# Antibody substitutions at the surface of a metagenomic tail protein

The target, a tail protein from metagenomes: MADELRIGVTMSFEKGGAKARRAEHIEVDVTGDAFNHDVQSVGTTEEQLAQGADLGTPGYCFLKNMDSTNYVEVGSTTGVYDIKLLAGEVALYRHNSATIYAKANTAACLVEYFLIEA

The starting binder, an antibody Fv: VH: EVQLVQSGAEVKKPGESLKISCKGSGYDFTKFSIGWVRQMPGKGLEWMGDIIPAYSYITYSEKFKVQVTISADKSISTAYLQWSSLKASDTAMYYCARRNYGKKYGHGLALDYWGQGTLVTVSS VL: DIVMTQTPLSLSVTPGQPASISCRSSQSLLYGSGSKNLHWYLQKPGQSPQLLIYKVSNRFSGVPDRFSGSGSGTDFTLKISRVEAEDVGVYYCSQHMFLLSTFGQGTKVEIK

Co-folded model of the target and the binder:
């Protein structure tokens, strides 16, 4: 099958007269057939974002930190976090491991996530 | 002590609107979700939907998503279930109950505390 | 939707005898590392449902130790080692995965 996953991204920036904009639309063939859409309260001790048994390896994922104040750090290896989501921020990327680790800074954050099997 | 107190029983006619309430106390209302559960007379429990009041994040059962509206007012620790036009088939007991989305903590995703129920009767 | 199927739907038990209720899910309820999202509720006559067992095998506060839960994956069991008169009511299993929840049909337990 083709076009199982469609992604549209727009980033626009304007400050002090400077302007930049980038928009991309891609269509991705997905070998896997599973996905998870869920919400998890991520605590201040590192935890895995829960995956269903039928989701093998996560591929593209969407993450949103729903908290209004605290941030969440996200990574592929325990103790190493390359992504930081401040309050209300999102990430959309292909995850590079079998598991997604997350940790909130000061208090638990609700994280909405959408995982597409690789 | 955790309590969920629901509004009182309602007797309505088909076509009327209705909004019933569920007020939480004894805990931080913004740290939990509220689920709504229907029980038709003599029947089992049916999950209708959940709301996370902190963000008005709502998940509906597919069966109910066009039949009811779920909402909350976190400033008064209250969740609502609402019909725009009642039908006789809406006659049922409606429960609210509390859930924590901290999957590893506490009671997990269980509905740990329940309201007393609101009986809704819709008849001509 | 994940369908939850309970057996039996009705159970008459002599006081002091054991009872067992089965719950099966249409797909695995394994969820994250070690998480088990299967819960049991009791609705006594004329009352609201109450949480009995959470995460397969954990008794809720105030639940007597004659109640126990077990299982994994798709097959789960609630056991009452000695049924008492106060145990009559309808027992429901339930899951909440991927933002969606379902209940089993219920098992009515009566004293004969």
């Amino acid at each position: 099958m083709a076009d199982e996953l469609r992604i549209g991204v727009t980033m626009s920036f304007e400050k002090g007269g400077a302007k930049a904009r980038r928009a991309e639309h891609i269509e991705v063939d997905v070998t896997g057939d599973a996905f998870n859409h869920d919400v998890q309260s991520v605590g201040t001790t590192e935890e895995q974002l829960a995956q269903g048994a039928d989701l093998g390896t996560p591929g593209y994922c969407f993450l949103k930190n729903m908290d209004s104040t605290n941030y969440v750090e996200v990574g592929s290896t325990t103790g190493v976090y390359d992504i930081k989501l401040l309050a209300g921020e999102v990430a959309l990327y292909r995850h590079n491991s079998a598991t997604i680790y997350a940790k909130a800074n000061t208090a638990a954050c609700l994280v909405e996530y959408f995982l597409i099997e690789a | 002590e955790v309590q969920l107190v629901q509004s009182g029983a309602e007797v309505k006619k088909p076509g009327e609107s209705l909004k019933i309430s569920c007020k939480g106390s004894g805990y931080d209302f913004t740290k939990f979700s509220i689920g709504w559960v229907r029980q038709m007379p003599g029947k089992g429990l049916e999950w209708m939907g959940d709301i996370i009041p902190a963000y008005s994040y709502i998940t509906y059962s597919e069966k109910f998503k066009v039949q009811v509206t779920i909402s909350a007012d976190k400033s008064i620790s209250t969740a609502y279930l609402q019909w725009s036009s009642l039908k006789a088939s809406d006659t049922a007991m409606y429960y609210c109950a509390r859930r924590n989305y901290g999957k590893k903590y506490g009671h997990g995703l269980a509905l740990d505390y329940w309201g007393q129920g609101t009986l809704v009767t819709v008849s001509s | 939707d994940i369908v939850m199927t309970q057996t039996p739907l009705s159970l008459s038990v002599t006081p002091g005898q054991p009872a067992s209720i089965s719950c099966r899910s249409s797909q695995s309820l394994l969820y994250g590392s070690g998480s088990k999202n299967l819960h049991w509720y009791l609705q006594k006559p004329g009352q609201s449902p109450q949480l009995l067992i959470y995460k397969v095998s954990n008794r809720f506060s105030g639940v007597p130790d004659r109640f126990s839960g077990s299982g994994s994956g798709t097959d789960f069991t609630l056991k009452i080692s000695r049924v008492e008169a106060e145990d009559v009511g309808v027992y429901y299993c339930s899951q909440h995965m991927f933002l969606l929840s379902t209940f089993g049909q219920g098992t009515k337990v009566e004293i004969k």

The site combines strand residues of the target (Asn36 to Val39, Ser41, Leu110 and Glu112) with loop residues (Gly43, Glu47 to Ala53, Met66 to Ser68 and Ala108). Binder residues carry the prefix H: or L: for the heavy or light chain, and target residues carry none. Numbering is sequential along each chain.

All structures and outcomes here are in silico predictions from a modelled interface, and none is measured. Each round is made from, and compared with, the baseline, meaning the best design so far.

## CDR-L1 and the loop from Glu47 to Ala53

Round 1 makes the substitution L:Ser33Tyr, at a serine with no consistent target contact. The modelled interface deteriorates sharply, and the variant cannot be placed reliably on the target. No lost contact explains this, though a large ring may be hard to fit beside the target loop.

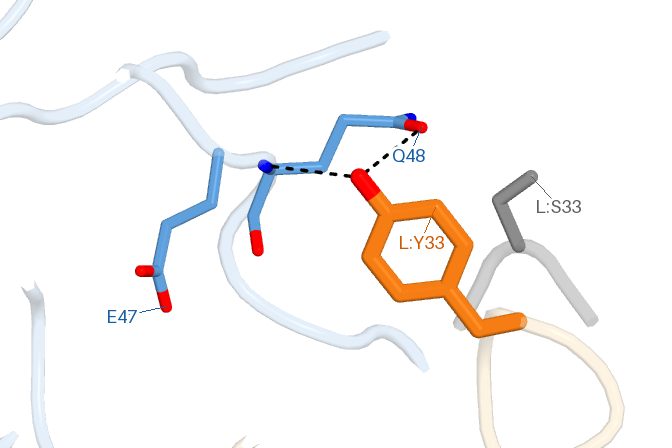
L:Ser33Tyr near Glu47 and Gln48, with the old side chain in gray, the new one in orange and target residues in blue. In every panel, a dashed line is a polar contact in that particular model; some don't hold up in repeat predictions, and the text doesn't count them.

Round 2 tests L:Leu30Gly, where the leucine forms a backbone-to-backbone hydrogen bond with Ala53. The variant performs about as well in silico, and the start remains the baseline. The pose shifts, however, and the glycine only grazes Phe35. H:Tyr57 leaves Val39 and Glu112 and hydrogen-bonds to Lys64, H:Tyr55 bonds to Asp67, and L:Tyr31 rests against Asp33. These gains and losses may roughly cancel.

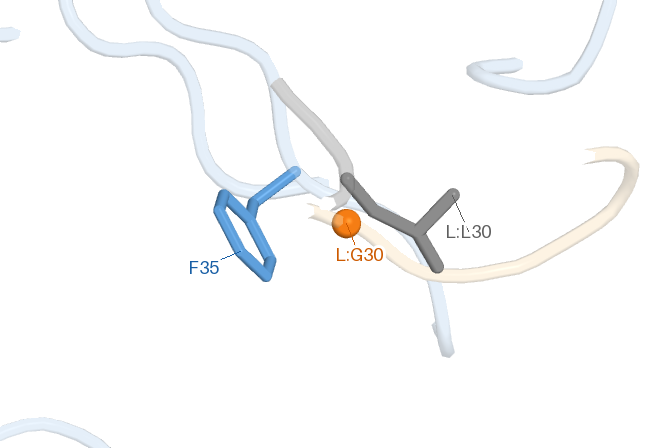
L:Leu30Gly beside Phe35, with the old binder laid onto the new pose.

## CDR-H2, CDR-H3 and CDR-L3 around Val39

In round 3, H:Tyr57Trp replaces a tyrosine that lies against Val39, Met66 and Glu112 and hydrogen-bonds to that glutamate. It underperforms heavily in silico, with no dependable pose. Tryptophan is larger and lacks the hydroxyl, so it probably cannot reproduce both the packing and the polar contact.

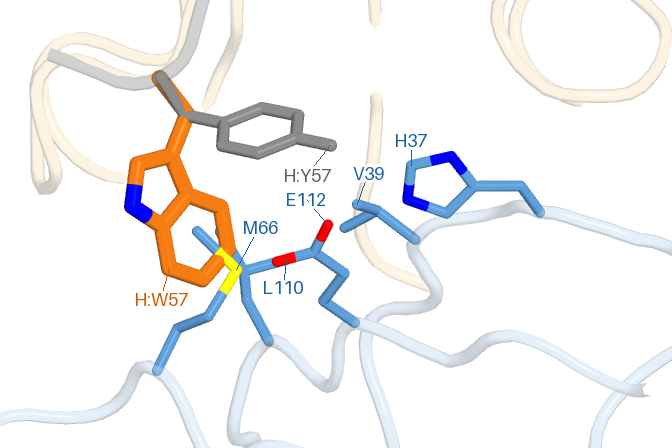
H:Tyr57Trp, overlaid on the earlier pose, with Val39, Met66 and Glu112.

Round 4 pairs H:Gly102Leu with L:Leu99Thr. The glycine just brushes Ser41, while L:Leu99 sits against His37, Asp38 and Val39. The modelled interface deteriorates greatly, leaving the pose uncertain. A shorter, more polar threonine may cover the strand poorly, but the two effects cannot be separated.

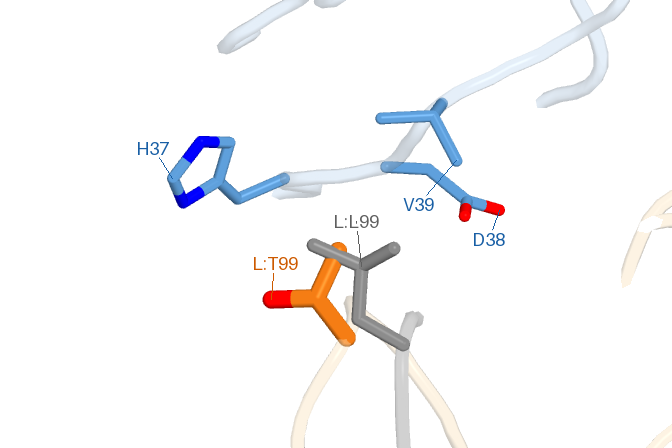
L:Leu99Thr with His37, Asp38 and Val39.

Round 5 changes the same strand-covering leucine alone, through L:Leu99Lys. This variant falls far below the baseline in silico and has no reliable placement. Burying a charge is costly, so the result suggests a need for nonpolar packing here, despite the acidic residues nearby.

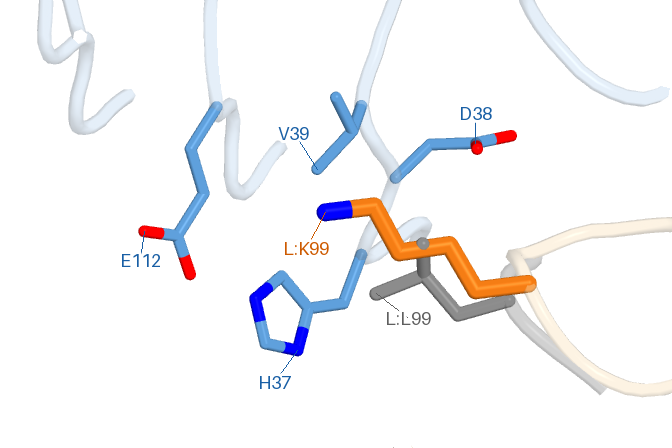
L:Leu99Lys, overlaid on the earlier pose, with His37, Asp38, Val39 and Glu112.

## The aromatic contacts at Asp38 and Met66

Round 6 introduces L:Tyr31Pro. The tyrosine hydrogen-bonds to Asp38 and leans on Ala50 and Gln51, bridging strand and loop. A large deterioration of the modelled interface follows, and no trustworthy pose emerges. Proline offers neither the aromatic ring nor the hydroxyl, and its restricted backbone may also distort CDR-L1.

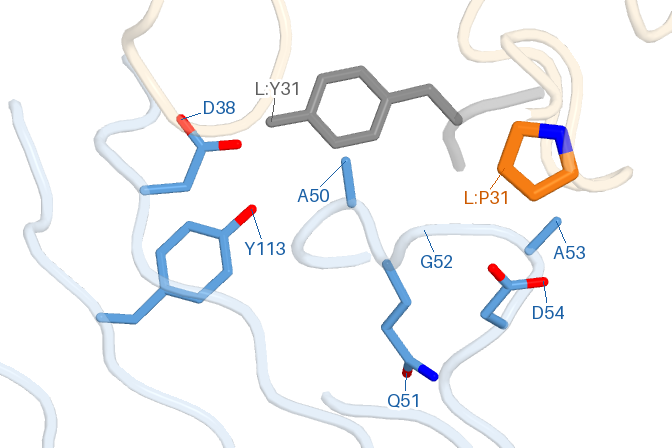
L:Tyr31Pro, overlaid on the earlier pose, with Asp38 and Ala50 to Asp54.

Round 7 combines H:Ile52Val and H:Tyr55Phe. Both original residues touch Leu110, and the tyrosine also meets Met66. The pair underperforms by a wide margin in silico, and its contacts cannot be assigned. Only a methyl group and a hydroxyl are removed, which suggests a closely fitted patch, although either substitution could be responsible.

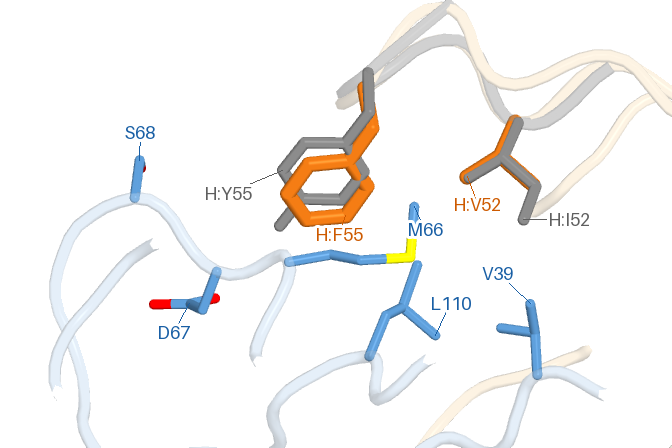
H:Ile52Val and H:Tyr55Phe, overlaid on the earlier pose, with Met66, Asp67 and Leu110.

Round 8 repeats H:Tyr55Phe at Met66 and Leu110, now with L:Gly32Ser, at a glycine whose backbone hydrogen-bonds to that of Gln51. Again the modelled interface deteriorates severely, without a settled pose. Suspicion falls on the substitution shared with round 7, but neither round isolates it.

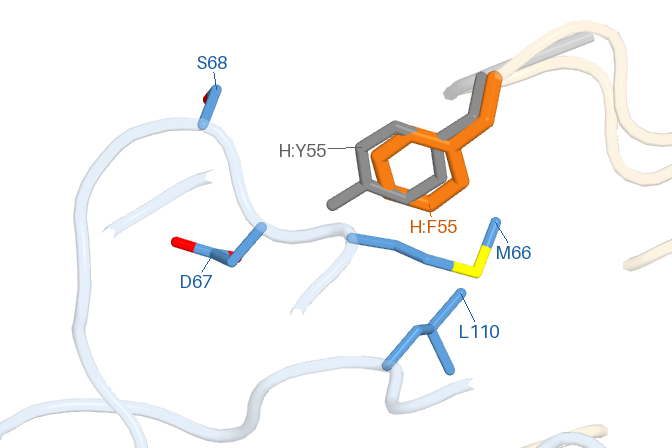
H:Tyr55Phe with Met66, Asp67, Ser68 and Leu110.

Round 9 tries H:Tyr57Arg, at the tyrosine that contacts Val39 and Met66 and bonds to Glu112. The variant strongly underperforms in silico and cannot be positioned with confidence. Arginine could in principle pair with the glutamate. Taken with the tryptophan result, this suggests that the site needs tyrosine's particular shape and hydroxyl more than a complementary charge.

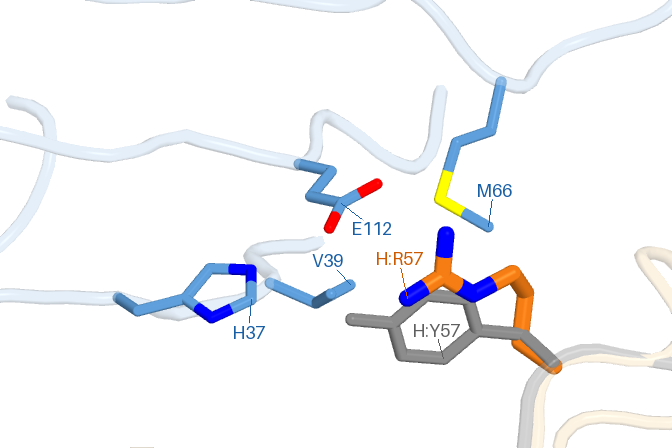
H:Tyr57Arg, overlaid on the earlier pose, with His37, Val39, Met66 and Glu112.

In round 10, L:Phe98Leu replaces a residue that rests on Asn36 and Gly52 and hydrogen-bonds through its backbone to Asp38. The modelled interface deteriorates steeply, and the pose is unresolved. Leucine could still make the backbone bond, so loss of the broad, flat ring is the likelier cause. The baseline is still the starting design.

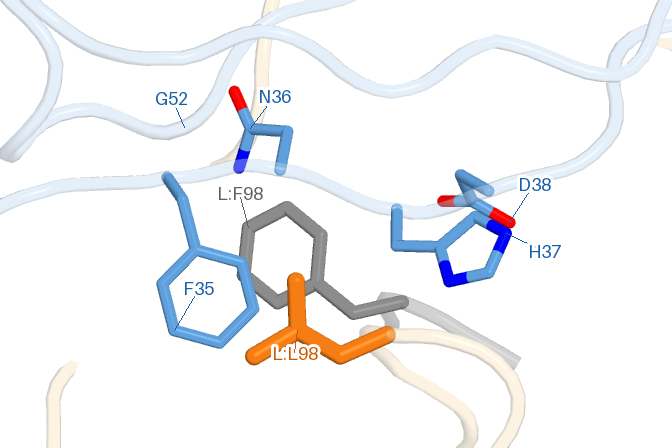
L:Phe98Leu with Phe35 to Asp38 and Gly52.

## CDR-L1 and CDR-H3 near Gln51 and Ala108

Round 11 tests L:Gly32Ser alone, at the glycine bonded to the Gln51 backbone. The modelled interface improves, and this variant becomes the baseline. Serine keeps that bond, adds a side-chain hydrogen bond to the Gln51 backbone and packs against the same residue. Elsewhere, H:Lys103 gains a bond to the Ser41 backbone. A small hydroxyl side chain seems well suited to the exposed edge of this loop. The result also points to H:Tyr55Phe as the liability in round 8, although the tyrosine's baseline contacts do not explain why its hydroxyl should matter.

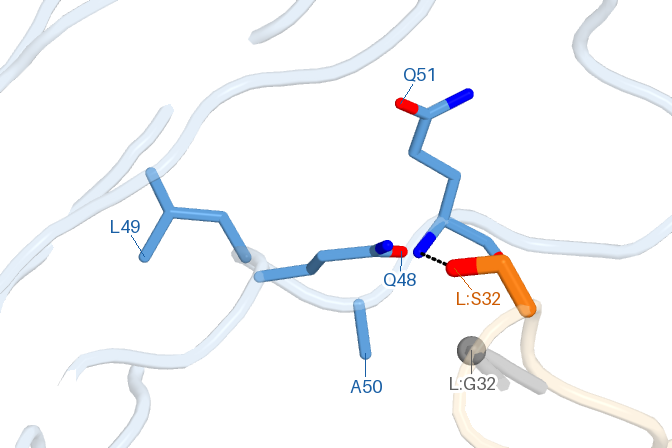
L:Gly32Ser with Gln48, Leu49, Ala50 and Gln51.

Round 12 makes H:Gly102Tyr, at the glycine that scarcely reaches Ser41. It outperforms the baseline in silico and is carried forward. The ring settles against Ala108 and Leu110, while H:Lys103 loses its bond to Ser41. Covering this nonpolar patch probably outweighs that loss. The position can evidently hold a large side chain, which makes L:Leu99Thr the more plausible problem in round 4.

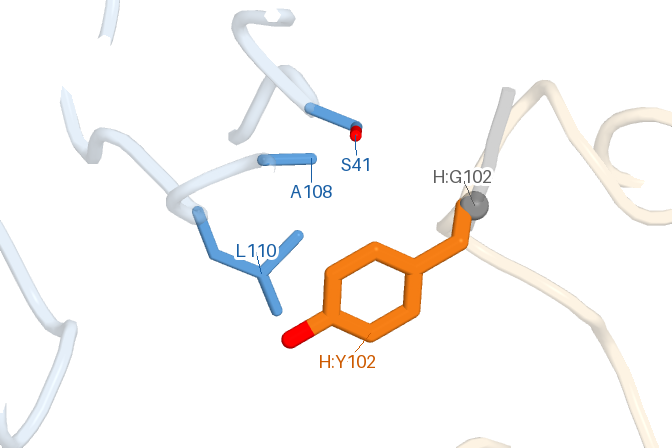
H:Gly102Tyr with Ser41, Ala108 and Leu110.

Round 13 combines H:Lys104Glu and L:Lys36Thr, at two lysines without lasting target contacts. Together they improve the modelled interface, and both join the baseline. The glutamate only skims Ser41 and Ala108, and the threonine makes no regular contact, so direct interactions do not explain the gain. Reduced positive charge or altered loop conformation might, but neither substitution can be credited alone.

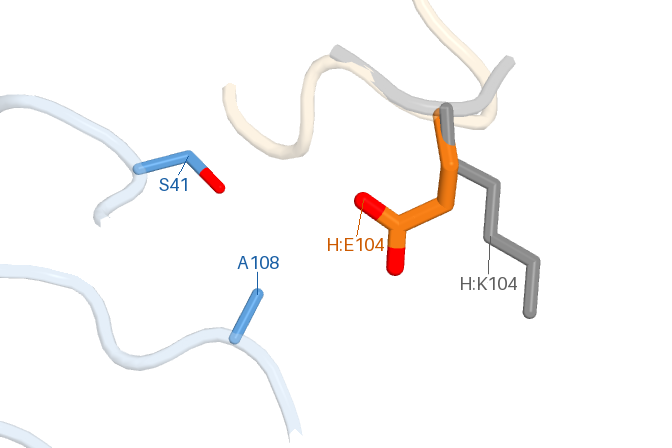
H:Lys104Glu with Ser41 and Ala108.

Round 14 tests H:Tyr101Asp, at a tyrosine that now lies across Val39 and Leu110. The variant underperforms in silico and is set aside. Aspartate makes only a glancing contact with Ser41, presumably being too short and polar to cover those two hydrophobic side chains.

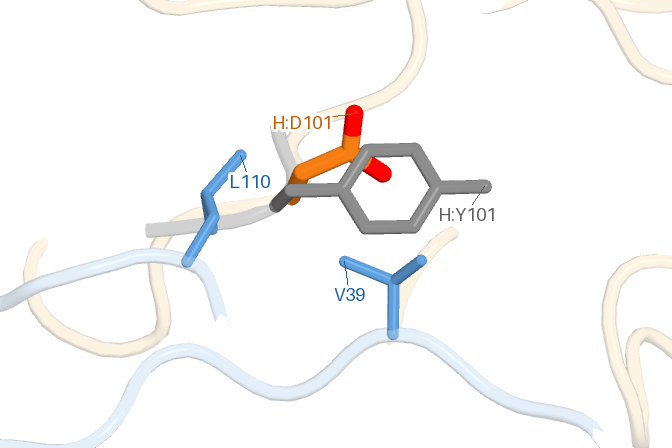
H:Tyr101Asp with Val39 and Leu110.

Round 15 makes L:Ser35Asn, where the serine has no persistent partner on the target. The modelled interface is essentially unchanged, so the baseline stands. Asparagine finds no partner either, as might be expected for a position outside the contact surface.

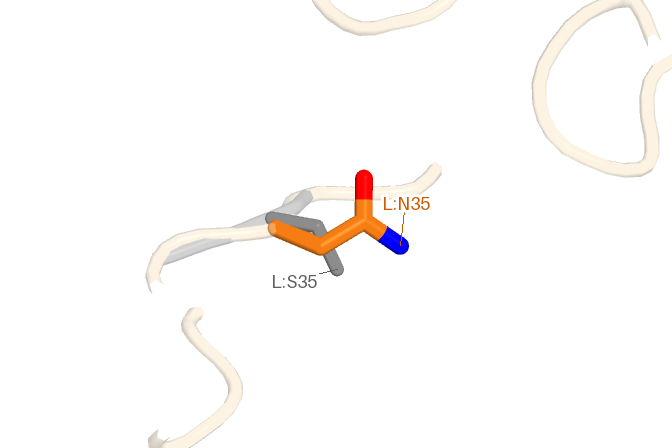
L:Ser35Asn, with no target residue close enough to be drawn.

## The interface as a whole

The best design overall: VH: EVQLVQSGAEVKKPGESLKISCKGSGYDFTKFSIGWVRQMPGKGLEWMGDIIPAYSYITYSEKFKVQVTISADKSISTAYLQWSSLKASDTAMYYCARRNYYKEYGHGLALDYWGQGTLVTVSS VL: DIVMTQTPLSLSVTPGQPASISCRSSQSLLYSSGSTNLHWYLQKPGQSPQLLIYKVSNRFSGVPDRFSGSGSGTDFTLKISRVEAEDVGVYYCSQHMFLLSTFGQGTKVEIK

It carries L:Gly32Ser, H:Gly102Tyr, H:Lys104Glu and L:Lys36Thr. It far outperforms the start in silico, and its interface is predicted with moderate confidence. In this complex, H:Lys103 forms a salt bridge with Glu47, and L:Ser32 also hydrogen-bonds to Gln48.

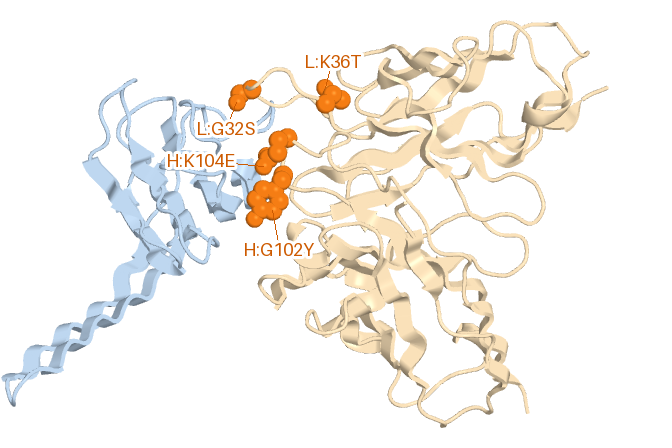
The whole final complex, with the target in pale blue, the binder in pale orange and side chains that differ from the start as orange spheres.

On the heavy chain, the predictions favor tyrosines over the nonpolar surface of Val39, Met66, Ala108 and Leu110. H:Tyr55, H:Tyr57, H:Tyr101 and H:Tyr102 cover it alongside H:Ile52, with H:Tyr57 also bonding to Glu112. On the light chain, they favor aromatic L:Phe98 and aliphatic L:Leu99 along Asn36 to Val39, L:Tyr31 bridging Asp38 and the neighboring loop, and a small hydrogen-bond donor, L:Ser32, at Gln51.

They disfavor charged replacements for H:Tyr57, H:Tyr101 or L:Leu99, proline in place of L:Tyr31, and a bulky ring in place of L:Ser33. Even conservative-looking exchanges are predicted to be costly, including H:Tyr57Trp, L:Phe98Leu and probably H:Tyr55Phe.